The target is a HEPN domain-containing protein from a Candidatus Bathyarchaeota archaeon.

Target sequence: MKKNVNSALESAVAFLEDAMKAVLKKDETKIRELVWKASSELEYALFVLSLMINEDEKLTKTRMKLDVNPNYKNDLGAVLVSAQDLTVEAQKLLDKKHFEEAYGRVKAARNYLLRLHEAFEKQRKAKRSKS

Starting minibinder sequence: MKRKLLNRLRKRFFKYFYKLMYDFYEIIDKDDEEEVQYYIDIFEYLRKKYKELADELEEEEKKENE

Structure prediction before any mutation:
């Protein structure tokens, strides 16, 4: 199971890197696609980590609380970097078998991406109302 | 033990998958065909990953019976 989590986190890091490149090219369709793909990898990682943590039954350990205060409208690149950094930290914690802490980092990264999805939906609604 | 883990995986996947579908459905732009397609593709991907994990656990259980 640790191997399955690591594979998913590696994929998420790669999708986030490509999303950052798409931001530079202003390719909105590609950004959305890559953010969704990264989200799917992080959700899979959380699922498998939750199974690993339940084996250990240490769910009540201190989870990292992240101050999630991104400016989604003006800092898309910064949010992507933050999500990637959290995912990389989770990889390091996974290598140390700190599964509860890794879970918290992946959850925080996933939450950053969920807020991007909310922002994208708002932008798409604004564009649609023009037609 | 691995049978118990496999049962937990199946039960937890359905619960997790259902909650995930609900949460993502609330944030997608349902009038955007591309966004709806991403939603569908993600759940198909996760279903495939679940199946792969379950198959791995079943295969490991068979090897223990050698």
């Amino acid at each position: 199971m640790k191997k399955n989590v690591n594979s998913a986190l590696e994929s998420a890091v790669a999708f986030l890197e490509d999303a950052m490149k798409a931001v530079l090219k202003k390719d909105e369709t590609k950004i959305r696609e890559l953010v969704w793909k990264a989200s799917s990898e992080l959700e899979y990682a959380l699922f498998v980590l939750s199974l690993m943590i339940n084996e250990d039954e240490k769910l009540t350990k201190t989870r990292m609380k992240l101050d999630v205060n991104p400016n989604y409208k003006n800092d898309l690149g910064a949010v992507l970097v933050s999500a990637q950094d959290l995912t990389v930290e989770a990889q390091k914690l996974l290598d140390k078998k700190h599964f509860e802490e890794a879970y918290g980092r992946v959850k925080a990264a996933r939450n950053y991406l969920l807020r991007l999805h909310e922002a994208f939906e708002k932008q798409r609604k604004a564009k649609r109302s023009k037609s | 033990m691995k049978r118990k883990l496999l049962n937990r995986l199946r039960k937890r996947f359905f619960k997790y998958f259902y909650k995930l579908m609900y949460d993502f459905y609330e944030i997608i732009d349902k009038d955007d065909e591309e966004e709806v397609q991403y939603y569908i593709d993600i759940f198909e991907y996760l279903r495939k990953k679940y199946k792969e994990l379950a198959d791995e656990l079943e295969e490991e259980e068979k090897k223990e019976n050698e």

All structures and binding outcomes here are computed predictions, so experiments could tell a different story.

The first mutant combines F13L and Y16L, and it ranks lower for predicted binding than the starting design, our baseline. Both original rings sit on the binder's first helix against the target's Phe47, and Tyr16 also hydrogen bonds to target Glu43. Leucine offers neither a flat ring nor a hydroxyl, which may matter here, but the mutant has no reliable bound structure to inspect.

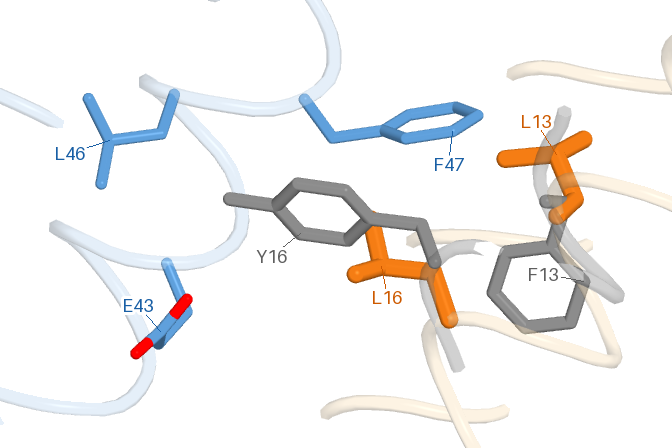
F13L and Y16L beside target Glu43, Leu46 and Phe47, with old side chains in gray, new ones in orange and target residues in blue. Dashes in these pictures mark polar contacts in a single prediction; the description keeps to bonds found in a majority of the models.

With L53V, on the second helix, the modelled association seems to deteriorate. Binder Leu53 only grazes the target around Tyr44, Val48 and Leu51, so its contacts explain little, and the mutant cannot be placed with confidence. Valine's shorter reach and poorer fit in helices are possible causes.

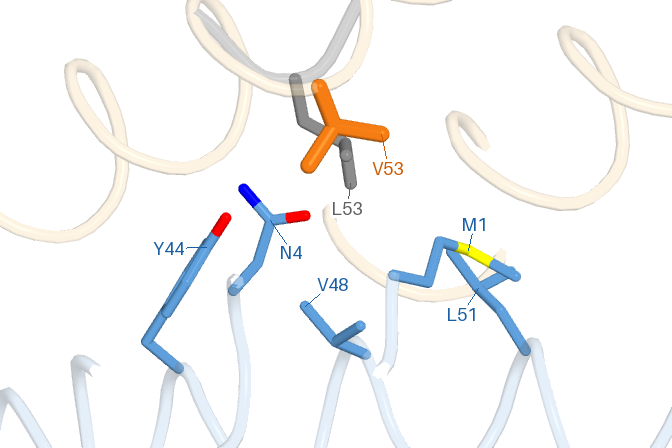
L53V overlaid on the baseline pose, near target Tyr44, Val48 and Leu51.

The L9N mutant is predicted to bind less strongly than the baseline. Binder Leu9 rests against target Phe47 and Leu51, and with asparagine there, no convincing complex emerges. A polar amide is probably a poor partner for these greasy side chains.

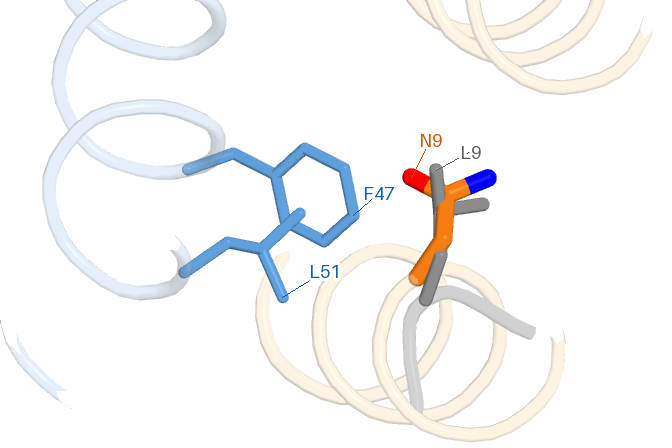
L9N overlaid on the baseline pose, beside target Phe47 and Leu51.

Once E35Y and K49Y are made, binding is expected to decrease. On the binder's second helix, Glu35 touches and hydrogen bonds to target Trp36, while Lys49 lies against target Tyr44. Bulky rings may not fit where these flexible chains do, though the mutant's placement is uncertain and neither change can be singled out.

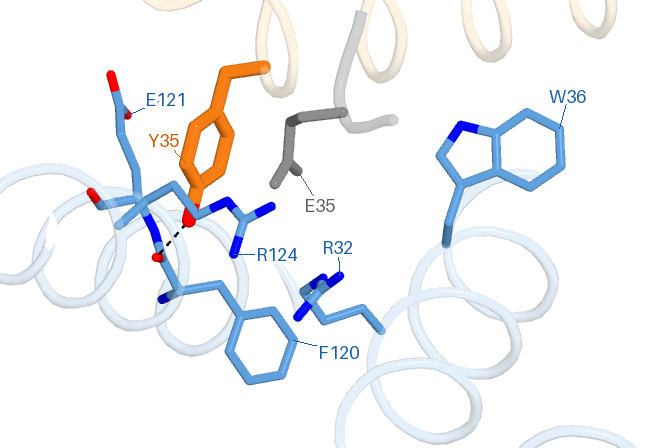
E35Y among target Arg32, Trp36, Glu121 and Arg124.

Compared with the baseline, the mutant carrying R8D and K49E ranks lower for predicted binding. Binder Arg8 sits at the edge of target Leu51, Asn54 and Glu55, so an aspartate could be repelled by Glu55. The other charge reversal replaces the lysine that meets target Tyr44. Without a dependable pose, either could be responsible.

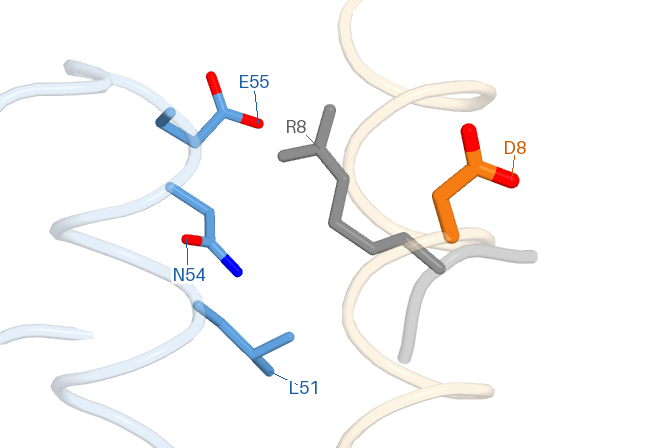
R8D overlaid on the baseline pose, near target Leu51, Asn54 and Glu55.

With Y16L alone, the computed association appears to weaken, and the binder has no well-defined position on the target. This design, as it stands, seems to depend on its Tyr16 for the hydrogen bond to target Glu43, the ring contact with target Phe47, or both.

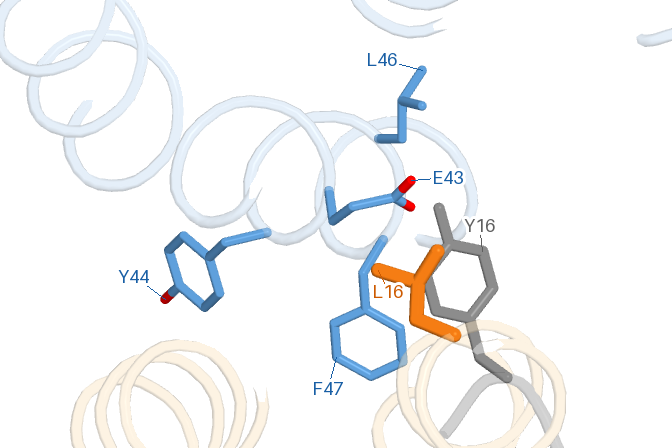
Y16L overlaid on the baseline pose, beside target Glu43, Tyr44 and Phe47.

The mutant with R12S and L53I seems, in the predictions, to bind less strongly than the baseline. Binder Arg12 stretches across target Phe47 and Leu51 and hydrogen bonds to Ser50, a span serine cannot cover. Isoleucine, meanwhile, puts a branch next to the helix backbone at position 53. Either might hurt, but no trustworthy complex shows which.

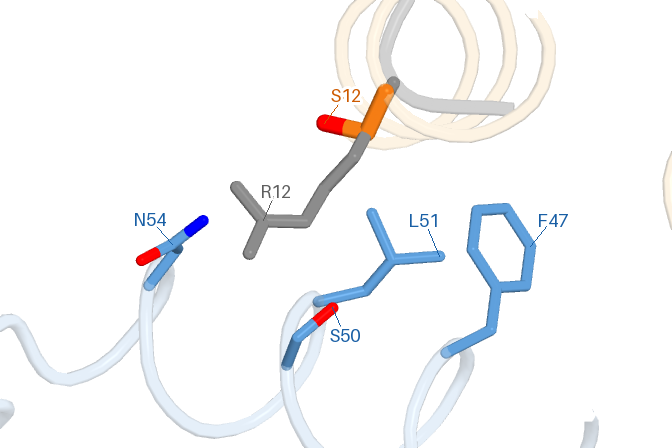
R12S overlaid on the baseline pose, near target Phe47, Ser50 and Leu51.

With R12I and Y16H in place, binding is expected to fall. Both changes replace binder residues that cover target Phe47 and make hydrogen bonds nearby, to Ser50 and Glu43 respectively. Isoleucine's side chain cannot hydrogen bond, and histidine is smaller and more polar than tyrosine. A poorer fit around Phe47 is plausible, although the bound arrangement is unresolved.

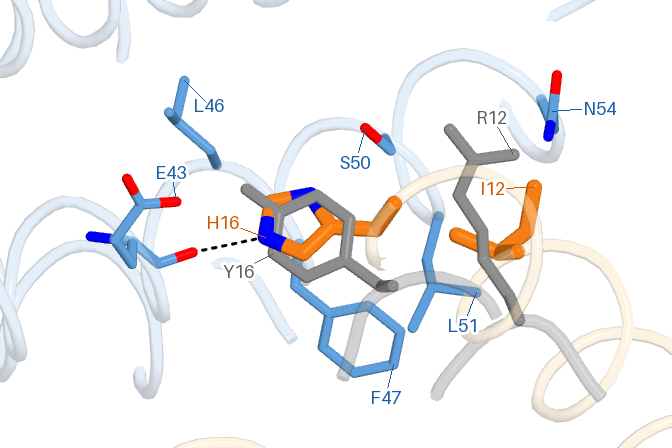
R12I and Y16H with target Glu43, Phe47, Ser50 and Leu51.

Set against the baseline, the D32Q and E35D mutant ranks lower for modelled binding. Asp32, in the binder's loop, forms salt bridges with target Arg32 and Arg124, and glutamine removes the charge they need. Aspartate at binder position 35 keeps its charge but may fall short of target Trp36. These remain guesses, since the mutant does not dock convincingly.

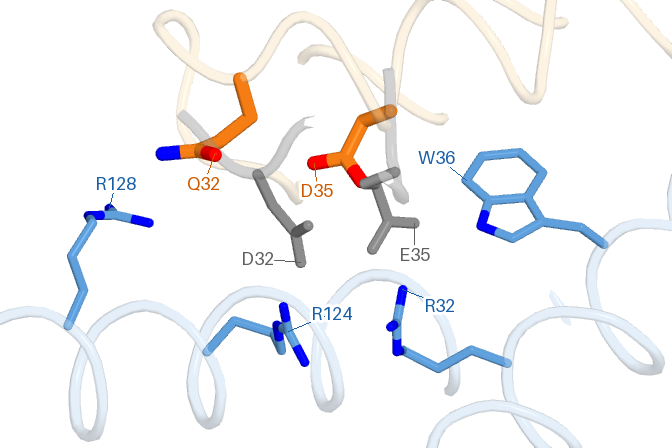
D32Q and E35D overlaid on the baseline pose, among target Arg32, Trp36, Arg124 and Arg128.

With Y38M and I42F, both on the second helix, the predicted association improves. Binder Tyr38 lay against target Arg32, Glu33 and Trp36. The flexible Met38 keeps Arg32 and Trp36, trades Glu33 for His117, and adds a backbone hydrogen bond to Trp36. Binder Phe42 retains isoleucine's contacts with target Trp36 and Ser40, and its larger ring also reaches Glu43.

The whole binder shifts as well. Its Asp32 and Glu34 gain salt bridges to target Arg128 and Arg124 respectively, although Asp32 also nears the like-charged target Glu121. Binder Phe24 leaves target Glu43 and Leu114, and binder Ile27 leaves His117. A better fit around Trp36 may outweigh those costs, but the credit belongs to the pair, and both changes enter the new baseline.

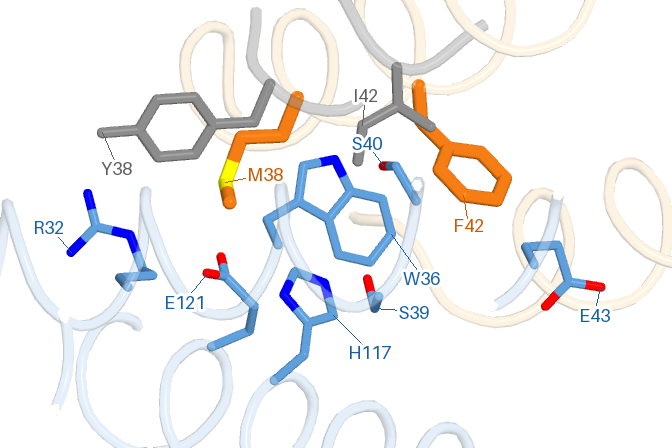
Y38M and I42F with target Arg32, Trp36, Ser40, Glu43 and His117.

The F24P mutant is predicted to bind less strongly than this new baseline. Binder Phe24 leans on target Trp36 from the first helix. Proline removes the aromatic ring and tends to disrupt helices, either of which could explain why no credible complex appears.

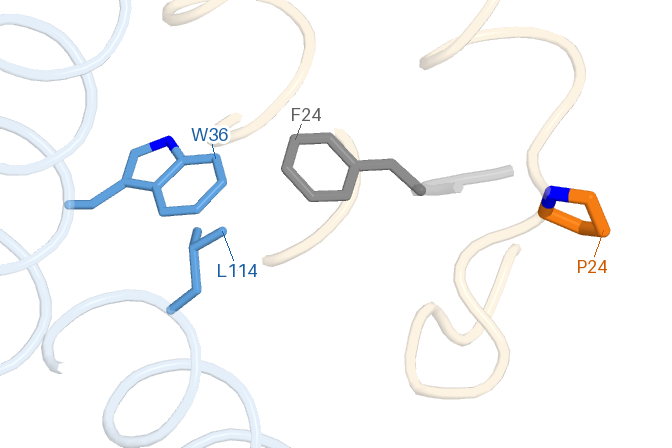
F24P overlaid on the baseline pose, beside target Trp36 and Leu114.

Once Y39W is introduced, binding is expected to decrease. Binder Tyr39 sits against target Trp36 and hydrogen bonds to target His117. Tryptophan loses both interactions and merely brushes His117, while the binder's neighboring Met38 loses touch with target Arg32. The larger ring probably fits this space poorly.

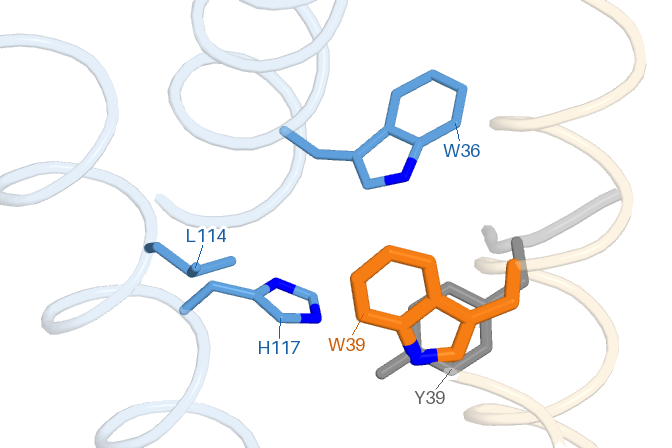
Y39W with target Trp36, Leu114 and His117.

Benchmarked against the baseline, the D32E and Y50K mutant ranks far lower for predicted binding. Binder Asp32 now pairs with target Arg124 and Arg128 close to Glu121, and a longer acid could upset that geometry. Binder Tyr50 hardly reaches target Tyr44, so lysine there might act through the binder's own fold. With no reliable pose, the size of the drop is unexplained.

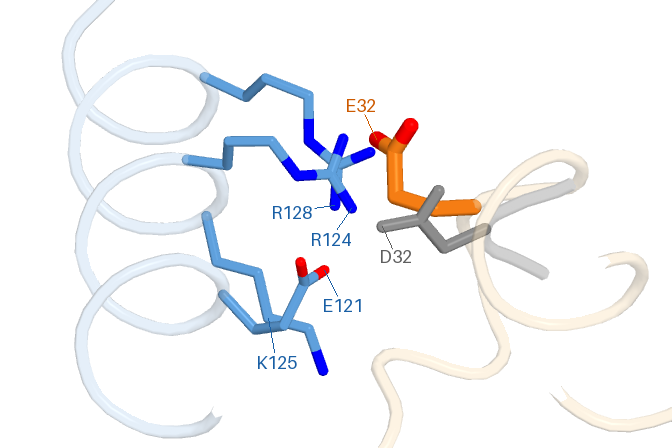
D32E overlaid on the baseline pose, near target Glu121, Arg124 and Arg128.

With I28D and E35N, the modelled association seems to deteriorate. The binder's loop residue Ile28 has no consistent partner in this baseline, whereas its Glu35 lies against target Glu121 and forms a salt bridge with target Lys125. Asparagine would give up that bridge, and a new acid might disturb the loop, but the mutant's position is too uncertain to tell.

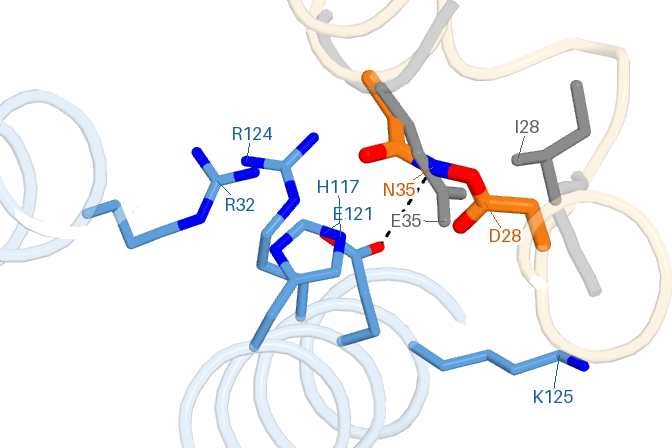
I28D and E35N among target Arg32, His117, Glu121 and Lys125.

The L9V mutant appears, by prediction, to bind more strongly than the baseline. Binder Leu9 was touching target Phe47, and Val9 meets Leu51 instead. Nearby, binder Tyr16 gains a hydrogen bond to the backbone of target Glu43, while binder Arg12 comes off Phe47. Given the earlier asparagine result, this position seems to accept a smaller side chain provided it stays nonpolar. Val9 is carried forward.

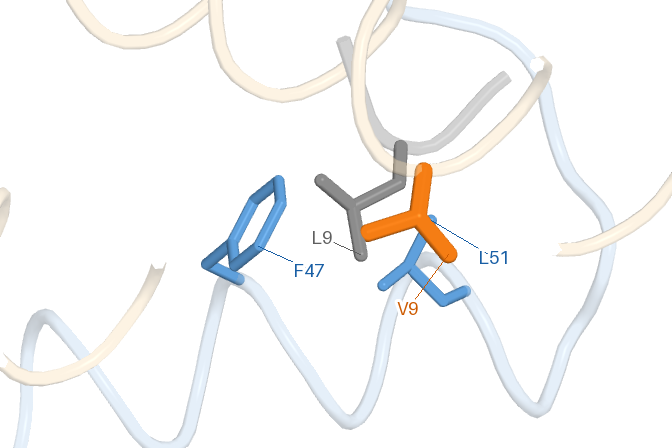
L9V beside target Phe47 and Leu51.

Once L5K and Y16L are added, binding is expected to increase greatly. Binder Leu5 only skimmed target Met1, but Lys5 makes a salt bridge with target Glu55. Binder Leu16 gives up tyrosine's contacts with target Glu43, hydrogen bonds included, and stays on Phe47. Nonpolar contact grows elsewhere, with binder Val9 reaching Phe47 and binder Phe24 meeting target Trp36 and Leu114. The binder's Asp32 also escapes target Glu121, though its Arg12 loses a hydrogen bond to the target's Ser50 backbone and its Asp29 leaves target Lys125.

Y16L was unfavorable on its own in the starting design. The new salt bridge may more than pay for it, or the intervening changes may have made leucine a better fit; this mutant cannot separate the two. Both changes join the baseline.

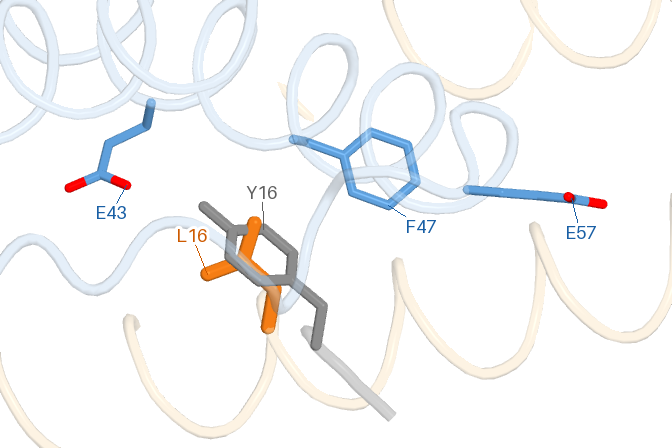
Y16L with target Glu43, Phe47 and Glu57.

Against that baseline, the K30A and E56Q mutant ranks far lower for computed binding. Neither lysine nor alanine at binder loop position 30 holds a lasting contact, and binder Gln56 keeps the hydrogen bond that Glu56 made to target Asn4. Binder Glu35 moves near the like-charged target Glu121, but binder Arg12 gains contact with target Ser50. The contacts do not account for so large a loss.

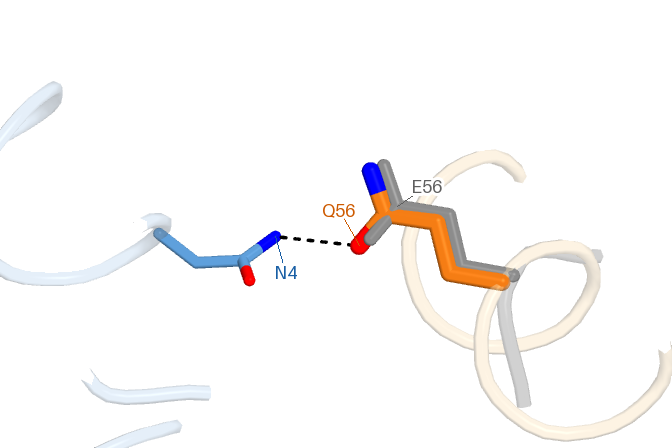
E56Q beside target Asn4.

With R12H and D23K, the predicted association deteriorates sharply. Binder Arg12 lay on target Leu51, whereas His12 meets Phe47, and binder position 23 has no regular partner before or after. The binder shifts, pulling its Val9 off Leu51 and its Phe13 and Leu16 off Phe47. Losing that hydrophobic cluster probably costs more than new contacts repay, among them a hydrogen bond from binder Arg8 to target Ser50.

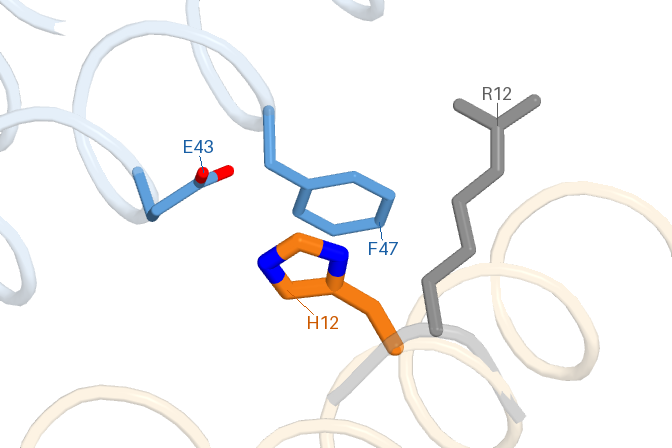
R12H near target Glu43 and Phe47, with the old binder overlaid on the new pose.

The Y39V and L53V mutant is predicted to bind less strongly than the baseline. Binder Val39 still touches target Trp36, as tyrosine did, while the change at binder position 53 swaps target Phe47 for Tyr44. Binder Leu46 and Tyr50 pick up target Glu43 and Phe47 respectively, but binder Phe24 loses target His117. Two small, branched residues may offer less surface and a less stable second helix.

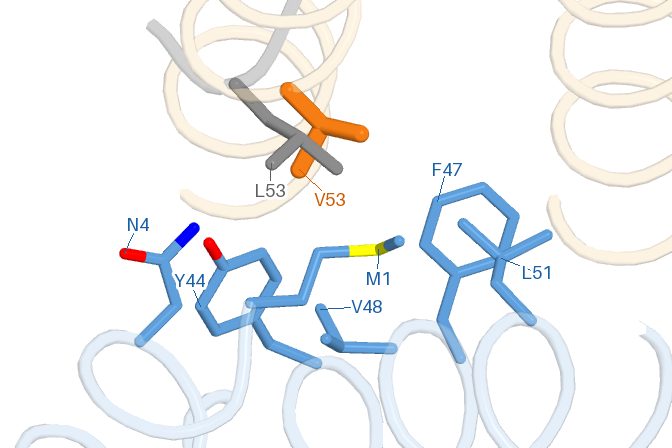
L53V among target Tyr44, Phe47, Val48 and Leu51.

The best design overall carries L5K, L9V, Y16L, Y38M and I42F. It has a confidently modelled interface and ranks far above the start for predicted binding.

Final sequence: MKRKKLNRVRKRFFKLFYKLMYDFYEIIDKDDEEEVQMYIDFFEYLRKKYKELADELEEEEKKENE

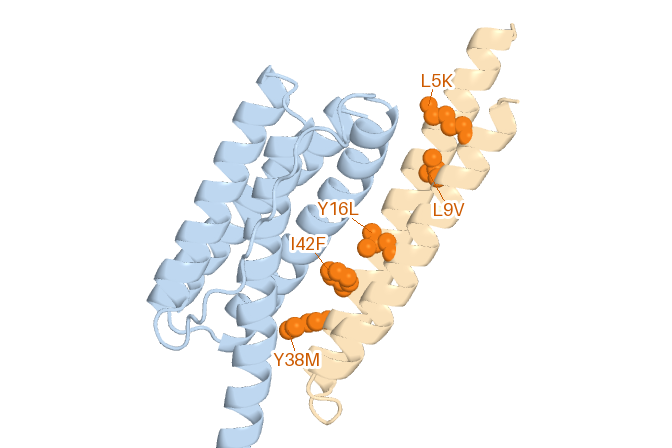
The final complex, with the target in pale blue, the binder in pale orange and the side chains that differ from the start as orange spheres.

For this target, the predictions favor a binder that covers two hydrophobic patches. At target Phe47 and Leu51, that means nonpolar side chains at binder positions 9, 13, 16 and 53, supported by the long chain of Arg12. Around target Trp36, it means aromatic rings at binder positions 24, 39 and 42, with tyrosine preferred over tryptophan at 39, and with Phe42 accompanied by a flexible Met38.

Around those patches, the predictions favor complementary charges: binder Lys5 opposite target Glu55, and binder Asp29, Asp32 and Glu34 facing the target's cluster of Arg32, Arg124 and Arg128. They disfavor a polar asparagine at binder position 9, proline at 24 and valine at 53. Every mutant replacing binder Arg12, Asp32, Glu35 or Lys49 also fares worse, although always with a second change present. Position 16 calls for care, since leucine there is favored only in the company of other changes.